Q: The target is a PEBP-like protein from Pleosporales, with this sequence: MHFSKGLIVVAAVGVAQAQTPKGFTPAAKAQLDVIFNSTKVNTPGELLSKAATASQPQLALPPSAVSSTETYVFVMLDLDVPPAAGNDTRRVLLHALNTGFKATKQSVAGGDVLLASSEKGPATYISPGPPASDTIAHRYTQLLFKQPSTLEASASDFANTQARIGFDIEGFAKKNGLGEPVAGNFFMVDGRANGSAGAMGTSGAGGARQTGGGGSRGNGTSPRK

The starting minibinder is: GYPAGDPADRREARRLLRALANSKTALQSPAVSDDILEFLSSFSADELESVVAEFRREKKTAGDPQYWYALQNLTYDVEVMARRARRAEQ

Predicted structure:
């Protein structure tokens, strides 16, 4: 009984398919499978570690959402980059803009179809690693769009990585005729988590030992400005 | 006020931070970032602001996106430390 449970009737009112963060636009129709190693983001908004997200994820779509003749473009955004000095508005960072994804003949558990691309750009994957001093965990949002043949984006647009700050996904989508996302997801990474001592540690550098214990508990920003 | 840091310590810290900031492998380790922040935790506001300026300069010429991103985030952490140190010195 695929639709007979009154999914439409019951869920018509404000059924937020919270595939992406609340208030984020453009909204996604379906959940994108975002898979790090063997770990799938099961619930949008799941907290993941920096280590778990260190490499570009595999992507999959439900069979009902995938087309064997379509090409897809993947976008990943950090919505919560700290404001520039003198501002109080969070910024968006483009973590990935990867073109050329197509359905494969392979599936993951549950029957979802793996996508693959031989392309790494035009904006190569930057793994999450939000700052230790932040006051919130960061929302890493994934979107998958149908890729039109007229898509204009080249590696030269992102040769200066500074160009990834302030990325306007809605403007980009409009300029390139992307339409609504086919699927989306998001996860959280908290930069305030404690780390372990590194190989290039601070020993012998003459530094004081003020931050023992607690680690990188970066609560609060400057109380002014 | 904070006592000024030993100039030799500042030069060593700058050399170490530049070497670590240029090491893609080192900056991919979360523990290295924590060690850098711990090392800097006793620096004066003036010294921390100098480190921020150095990181901003290095970021302008960073060609690798992951390295640029590590510098961006580490710079923010050190900026926060500098503001806290400045407040404590007042």
């Amino acid at each position: 009984m695929h639709f007979s449970k009154g999914l439409i009737v019951v869920a018509a009112v404000g059924v937020a398919q919270a595939q992406t963060p609340k208030g984020f636009t453009p909204a996604a129709k379906a959940q994108l499978d975002v898979i790090f190693n063997s770990t799938k983001v099961n619930t949008p908004g799941e907290l993941l570690s920096k280590a778990a997200t260190a490499s570009q994820p595999q992507l999959a779509l439900p069979p009902s959402a995938v087309s064997s003749t379509e090409t897809y473009v993947f976008v990943m955004l950090d919505l919560d980059v700290p404001p520039a000095a003198g501002n109080d508005t969070r910024r968006v960072l483009l973590h990935a803009l990867n073109t050329g994804f197509k359905a494969t003949k392979q599936s993951v558990a549950g029957g979802d179809v793996l996508l693959a691309s031989s392309e790494k750009g035009p904006a190569t994957y930057i793994s999450p690693g939000p700052p230790a001093s932040d006051t919130i965990a960061h929302r890493y949002t994934q979107l998958l769009f149908k890729q039109p043949s007229t898509l204009e984006a080249s590696a030269s647009d992102f040769a200066n990585t500074q160009a990834r700050i302030g990325f306007d996904i809605e403007g980009f989508a409009k300029k390139n005729g992307l339409g609504e996302p086919v699927a989306g997801n998001f996860f959280m990474v908290d930069g305030r988590a404690n780390g372990s001592a590194g190989a290039m540690g601070t020993s012998g550098a003459g530094g004081a030992r003020q931050t023992g214990g607690g680690g990188s508990r970066g609560n609060g920003t400057s109380p002014r400005k | 006020g904070y006592p000024a840091g030993d100039p030799a310590d500042r030069r060593e810290a700058r050399r170490l931070l530049r070497a670590l900031a240029n090491s893609k492998t080192a900056l991919q380790s979360p523990a290295v970032s924590d060690d850098i922040l711990e090392f800097l935790s006793s620096f004066s506001a003036d010294e921390l602001e100098s480190v921020v300026a150095e990181f901003r300069r290095e970021k302008k010429t960073a060609g690798d996106p992951q390295y640029w991103y590590a510098l961006q985030n580490l710079t923010y952490d050190v900026e926060v430390m500098a503001r806290r140190a400045r407040r404590a010195e007042q």

A: All structures and binding outcomes here are computed, not measured.

Q: What does L20I/A31L do to the binder?

A: Predicted affinity is essentially unchanged. Neither position, in helices 1 and 2 respectively, keeps hold of the target before or after, so the starting sequence remains the working design.

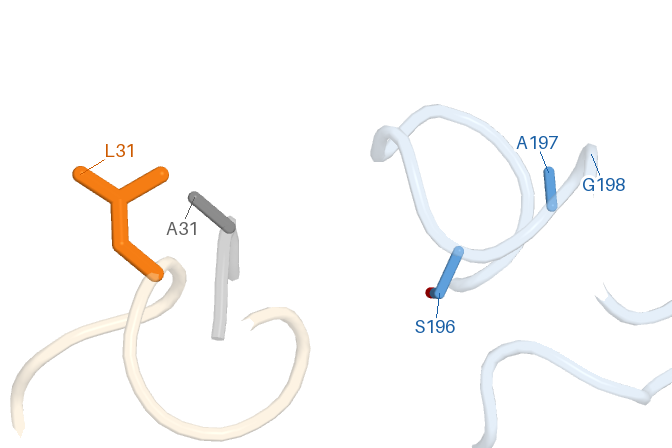
A31L near target S196, A197 and G198, with the old side chain gray, the new one orange and target residues blue. Each close-up shows one of several predicted models, with close polar atoms joined by dashes; some don't hold up in repeat predictions, and the text doesn't count them.

Q: And Y2F/Q28E/S41E/Q72F?

A: This candidate is expected to enhance affinity and becomes the working design. In helix 4, Q72 only grazed target R91, whereas F72 rests against target V81 and I165. The other substitutions make no lasting contact. As the binder resettles, its A26 and L27 meet target A54 and A51, while its Y69 leaves target P128. Covering nonpolar side chains with a phenyl ring plausibly explains the gain, though Q72F is not tested alone.

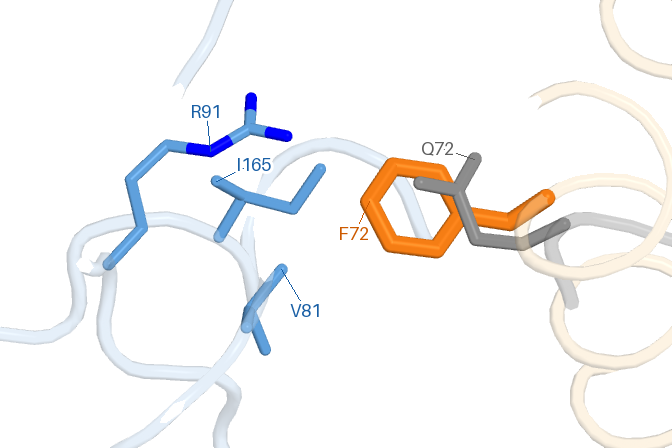
Q72F with target V81, R91 and I165.

Q: What about F39V/A70I?

A: The calculation shows no preference. Both positions stay off the target, even though 70 lies in helix 4, and neither substitution is kept.

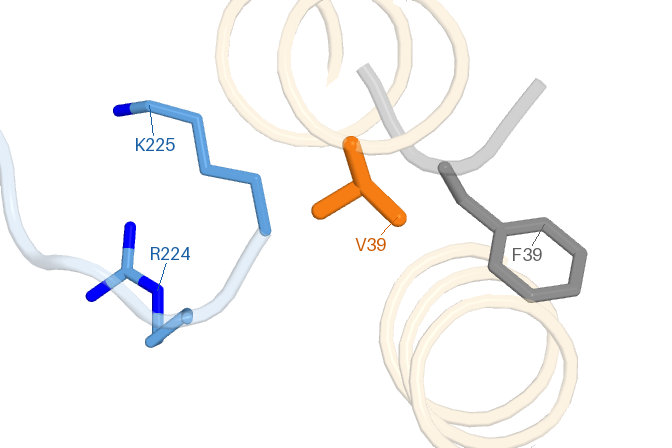
F39V near target R224 and K225.

Q: How does R14E/T25S/L27N/E41S fare?

A: Predicted binding holds level, so the working design stands. L27 lay against target A51, while the polar N27 only brushes A51 and A54. The other substituted positions make no stable contact, and binder E38 now reaches target T211.

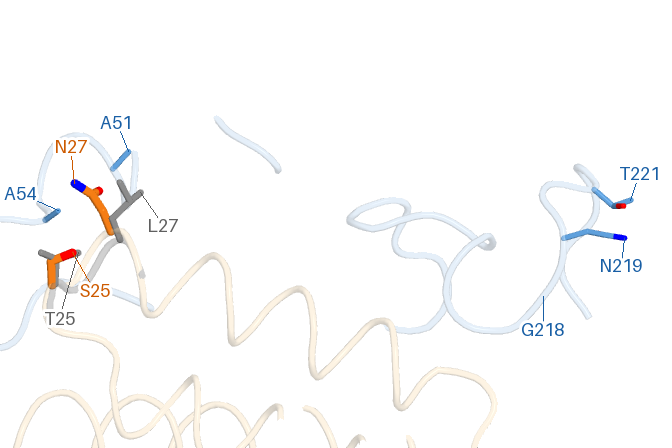
L27N and T25S with target A51, A54, G218, N219 and T221.

Q: What happens with L27A/F39V?

A: The pair is expected neither to help nor to hurt, and is set aside. The small A27 gives up target A51 and just skims A54, while V39 stays clear. Together with the previous candidate, this suggests the leucine contributes little.

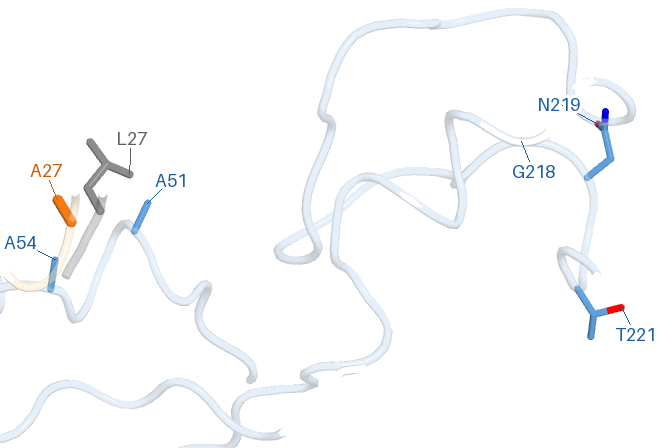
L27A with target A51, A54, G218, N219 and T221.

Q: And A31Q/F72W?

A: Predicted affinity is about the same, and F72 stays. Position 31 remains out of contact. The larger W72 keeps target V81 and I165 and adds L93, but binder Y69 loses its hydrogen bond to target Y140, and binder Y76 parts from target S133. Those gains and losses may cancel.

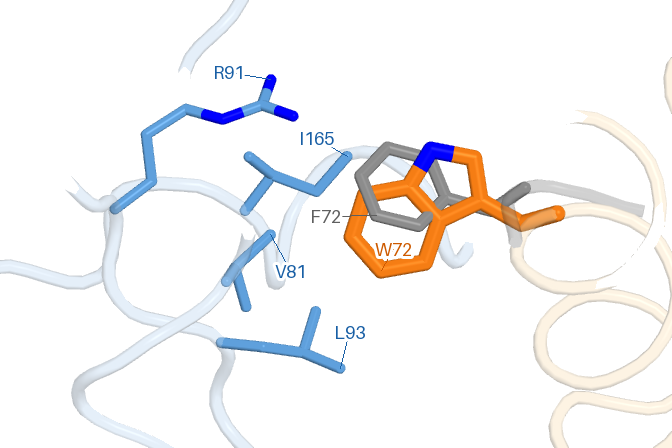
F72W with target V81, R91, L93 and I165.

Q: What does E41D/Y76F do?

A: It is predicted to leave binding much as it is, and is not adopted. Neither acid at 41 engages the target here. In helix 4, F76 lies against target P82, P131 and S133 just as Y76 did, so the hydroxyl seems dispensable. Aromatic faces generally sit well on proline rings.

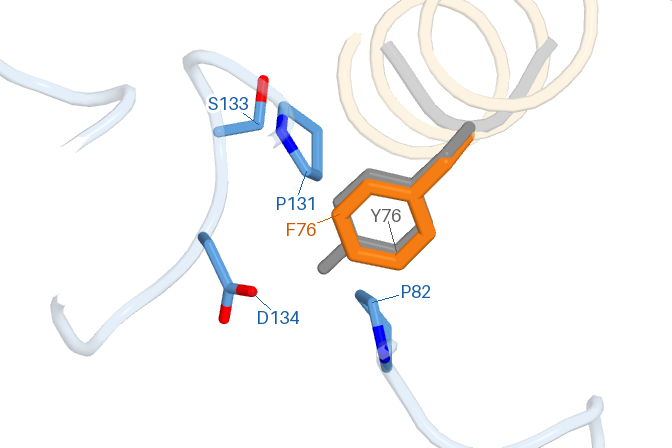
Y76F with target P82, P131, S133 and D134.

Q: How about L27Q/L37E/P65Y/W68S?

A: This candidate is strongly disfavored by the calculation and is dropped. In helix 4, W68 covered target T161, Q162 and I165, whereas S68 only hydrogen-bonds to T161. Y65 keeps the proline's contact with target I126, spreads over A159, N160 and T161, and hydrogen-bonds to R164. Q27 has only a glancing contact, and E37 none.

In the altered arrangement, binder Y69 and F72 reach target T161, but hydrogen bonds break between binder Q66 and target S127, and between Y69 and target Y140. The new contacts apparently cannot replace these and the tryptophan's broad surface, though no single substitution can be blamed.

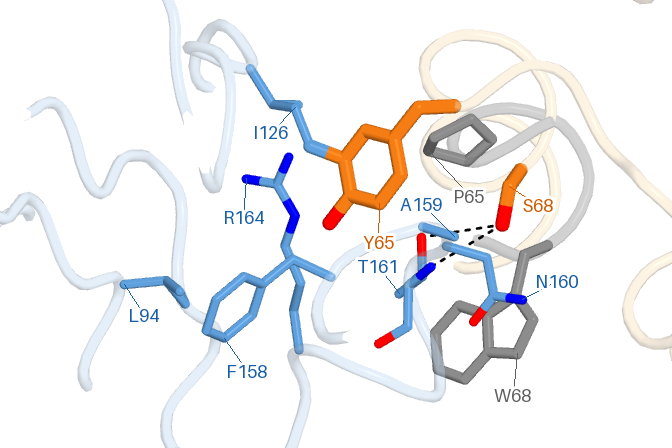
P65Y and W68S with target L94, I126, F158, A159, N160, T161 and R164.

Q: And P30E/F39V?

A: Predicted affinity is higher, making this the working design. P30, in helix 2, touched target K50 in the starting design but had since lost steady hold of it. E30 lies along that lysine and forms a salt bridge with it. V39 makes no contact and appeared in two neutral candidates, so the charge pairing is the likelier cause.

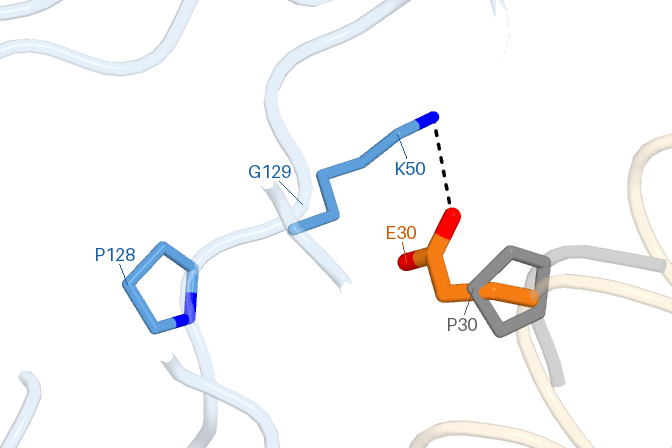
P30E with target K50, P128 and G129.

Q: What comes of A26V/L27M/N73D/Y76S?

A: These substitutions are expected to reduce affinity sharply and are discarded. No reliable bound arrangement emerges, so only the old contacts can be described. A26 and L27 met target A54 and A51, N73 hydrogen-bonded to the backbone of target G129 and touched P131, and Y76 covered target P82, P131 and S133. Aspartate lacks asparagine's side-chain hydrogen-bond donor and serine has no ring, so either could undermine the grip on these loops.

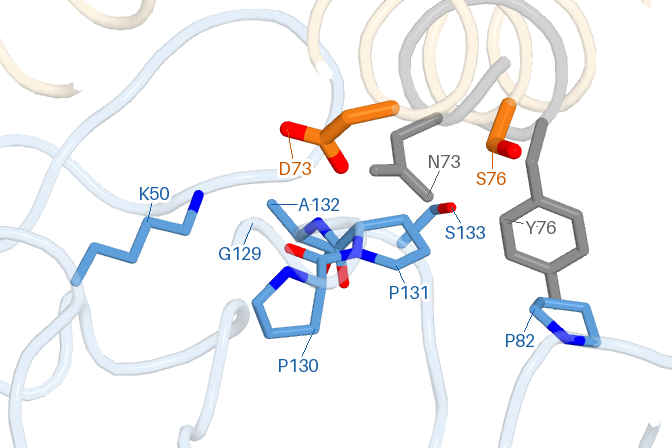
N73D and Y76S with target K50, P82 and G129 through S133.

Q: What about E30Q/D77H?

A: The pair is predicted to weaken binding and is not kept. Q30 still touches target K50 and hydrogen-bonds to the backbone of P128, but loses the salt bridge. In helix 4, D77 hydrogen-bonded to the backbone of target A132 and S133 and to the S133 side chain, while H77 merely leans on these residues. Target P131 also loses touch with binder positions 73 and 77. Either missing carboxylate could explain the decline.

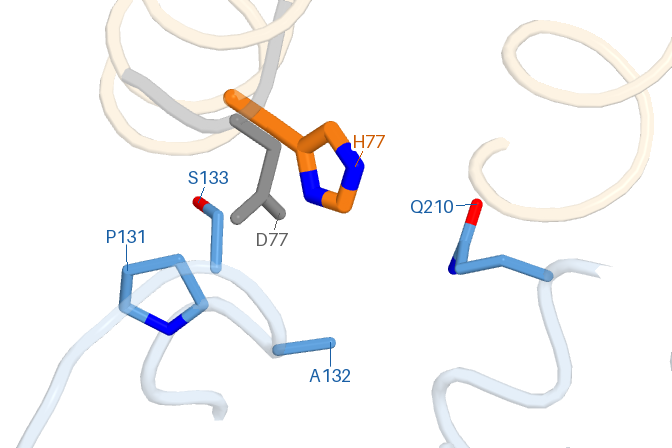
D77H with target P131, A132, S133 and Q210.

Q: And A26R/L27F/F72N/V80L?

A: Predicted affinity is far lower, so the working design is retained. N72 only grazes target V81 and R91, giving up the phenylalanine's fit against V81 and I165. F27 leaves the target, and L80 has less contact with target S133 than valine did. R26 trades target A54 for hydrogen bonds to S127, while binder Q66 loses its own bonds to that serine.

Binder D77 also slips off target P131, and new contacts from binder A62 and G63 to target T161, and from W68 to target L93, evidently do not compensate. Losing the ring at 72 may contribute, but the earlier Q72 also lacked one, so the rearrangement probably matters too.

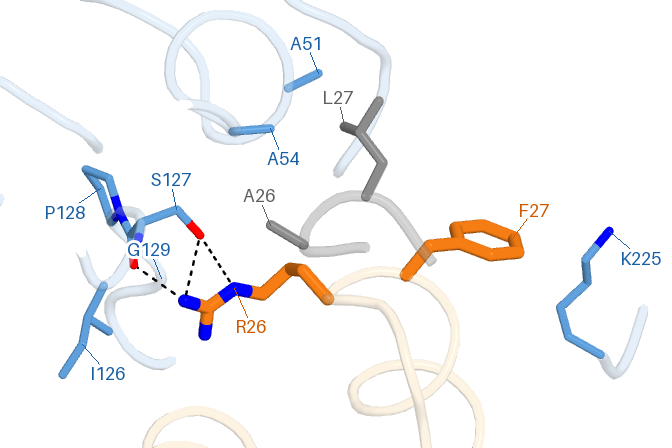
A26R and L27F with target A51, A54, I126 through G129 and K225.

Q: How does E30T/E41N/P65S/Y69D fare?

A: It is expected to hurt badly, yields no trustworthy complex and is rejected. Y69 lay against target L93, H95, I126 and G129 and hydrogen-bonded to the G129 backbone. A short, charged aspartate probably suits that largely nonpolar site poorly. However, the substitutions also remove E30, which paired with target K50, E41, which by now hydrogen-bonded to target T211, and P65, which rested on target I126.

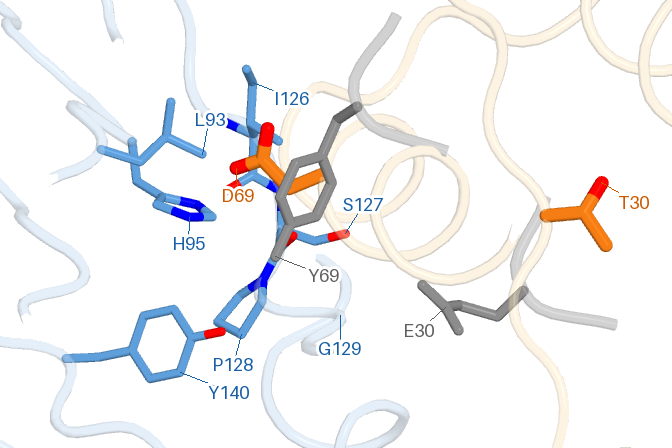
Y69D and E30T, laid onto the earlier design's pose, with target L93, H95, I126 through G129 and Y140.

Q: What does S44D/A70I do?

A: The calculation rates it about even, and it is not carried forward. Neither loop position 44 nor position 70 engages the target. Binder D34 gains a salt bridge with target K50, without evident benefit.

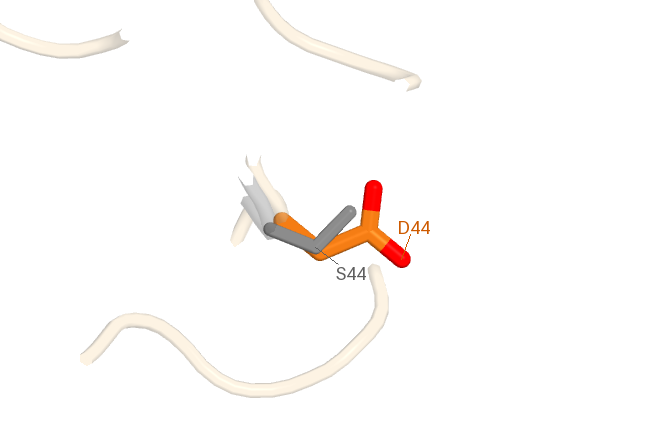
S44D, with no target residue close enough to draw.

Q: And S44D/R56K?

A: No real change in affinity is expected, and the working design stays. Position 56, in helix 3, is out of contact like 44, whichever side chains they carry.

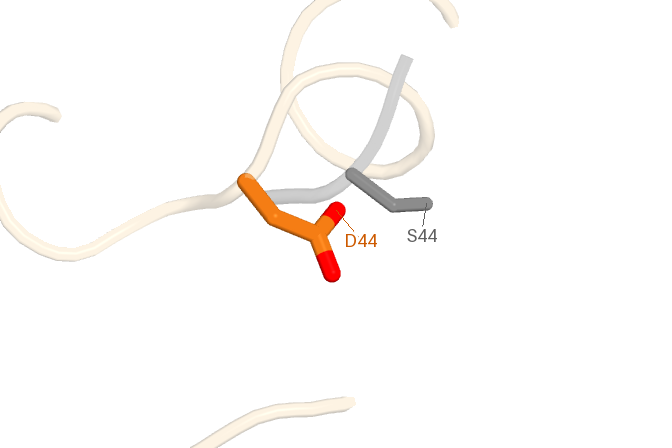
The binder's S44D substitution, with no target residue within drawing range.

Q: Which design is best overall?

A: The one carrying Y2F/Q28E/P30E/F39V/S41E/Q72F, which has a confidently modelled interface and is predicted to bind more strongly than the start: GFPAGDPADRREARRLLRALANSKTALESEAVSDDILEVLESFSADELESVVAEFRREKKTAGDPQYWYALFNLTYDVEVMARRARRAEQ

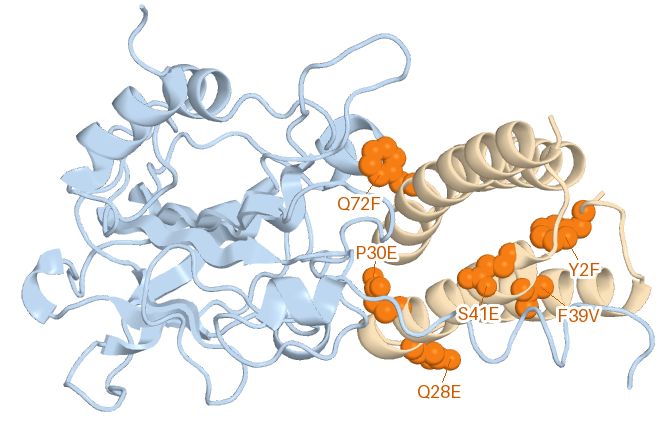
The final complex, with the target pale blue, the binder pale orange and side chains that differ from the start as orange spheres.

Q: What does this target want from a binder?

A: The predictions favor an aromatic face on binder helix 4: W68 against target T161, Q162 and I165, Y69 against L93, H95 and I126, phenylalanine or tryptophan at 72 against V81 and I165, and tyrosine or phenylalanine at 76 against P82 and P131. Alongside these, binder Q66, N73 and D77 hydrogen-bond to the target loop from S127 to S133. In helix 2, a glutamate at 30 is favored opposite target K50, while position 27 tolerates smaller or polar residues.

The calculations argue against putting small polar residues in place of those aromatics, removing the acids at 30 and 77, or displacing Q66 from target S127. These lessons come from combined substitutions, so each position's share is uncertain. Changes away from the interface offer little predicted gain.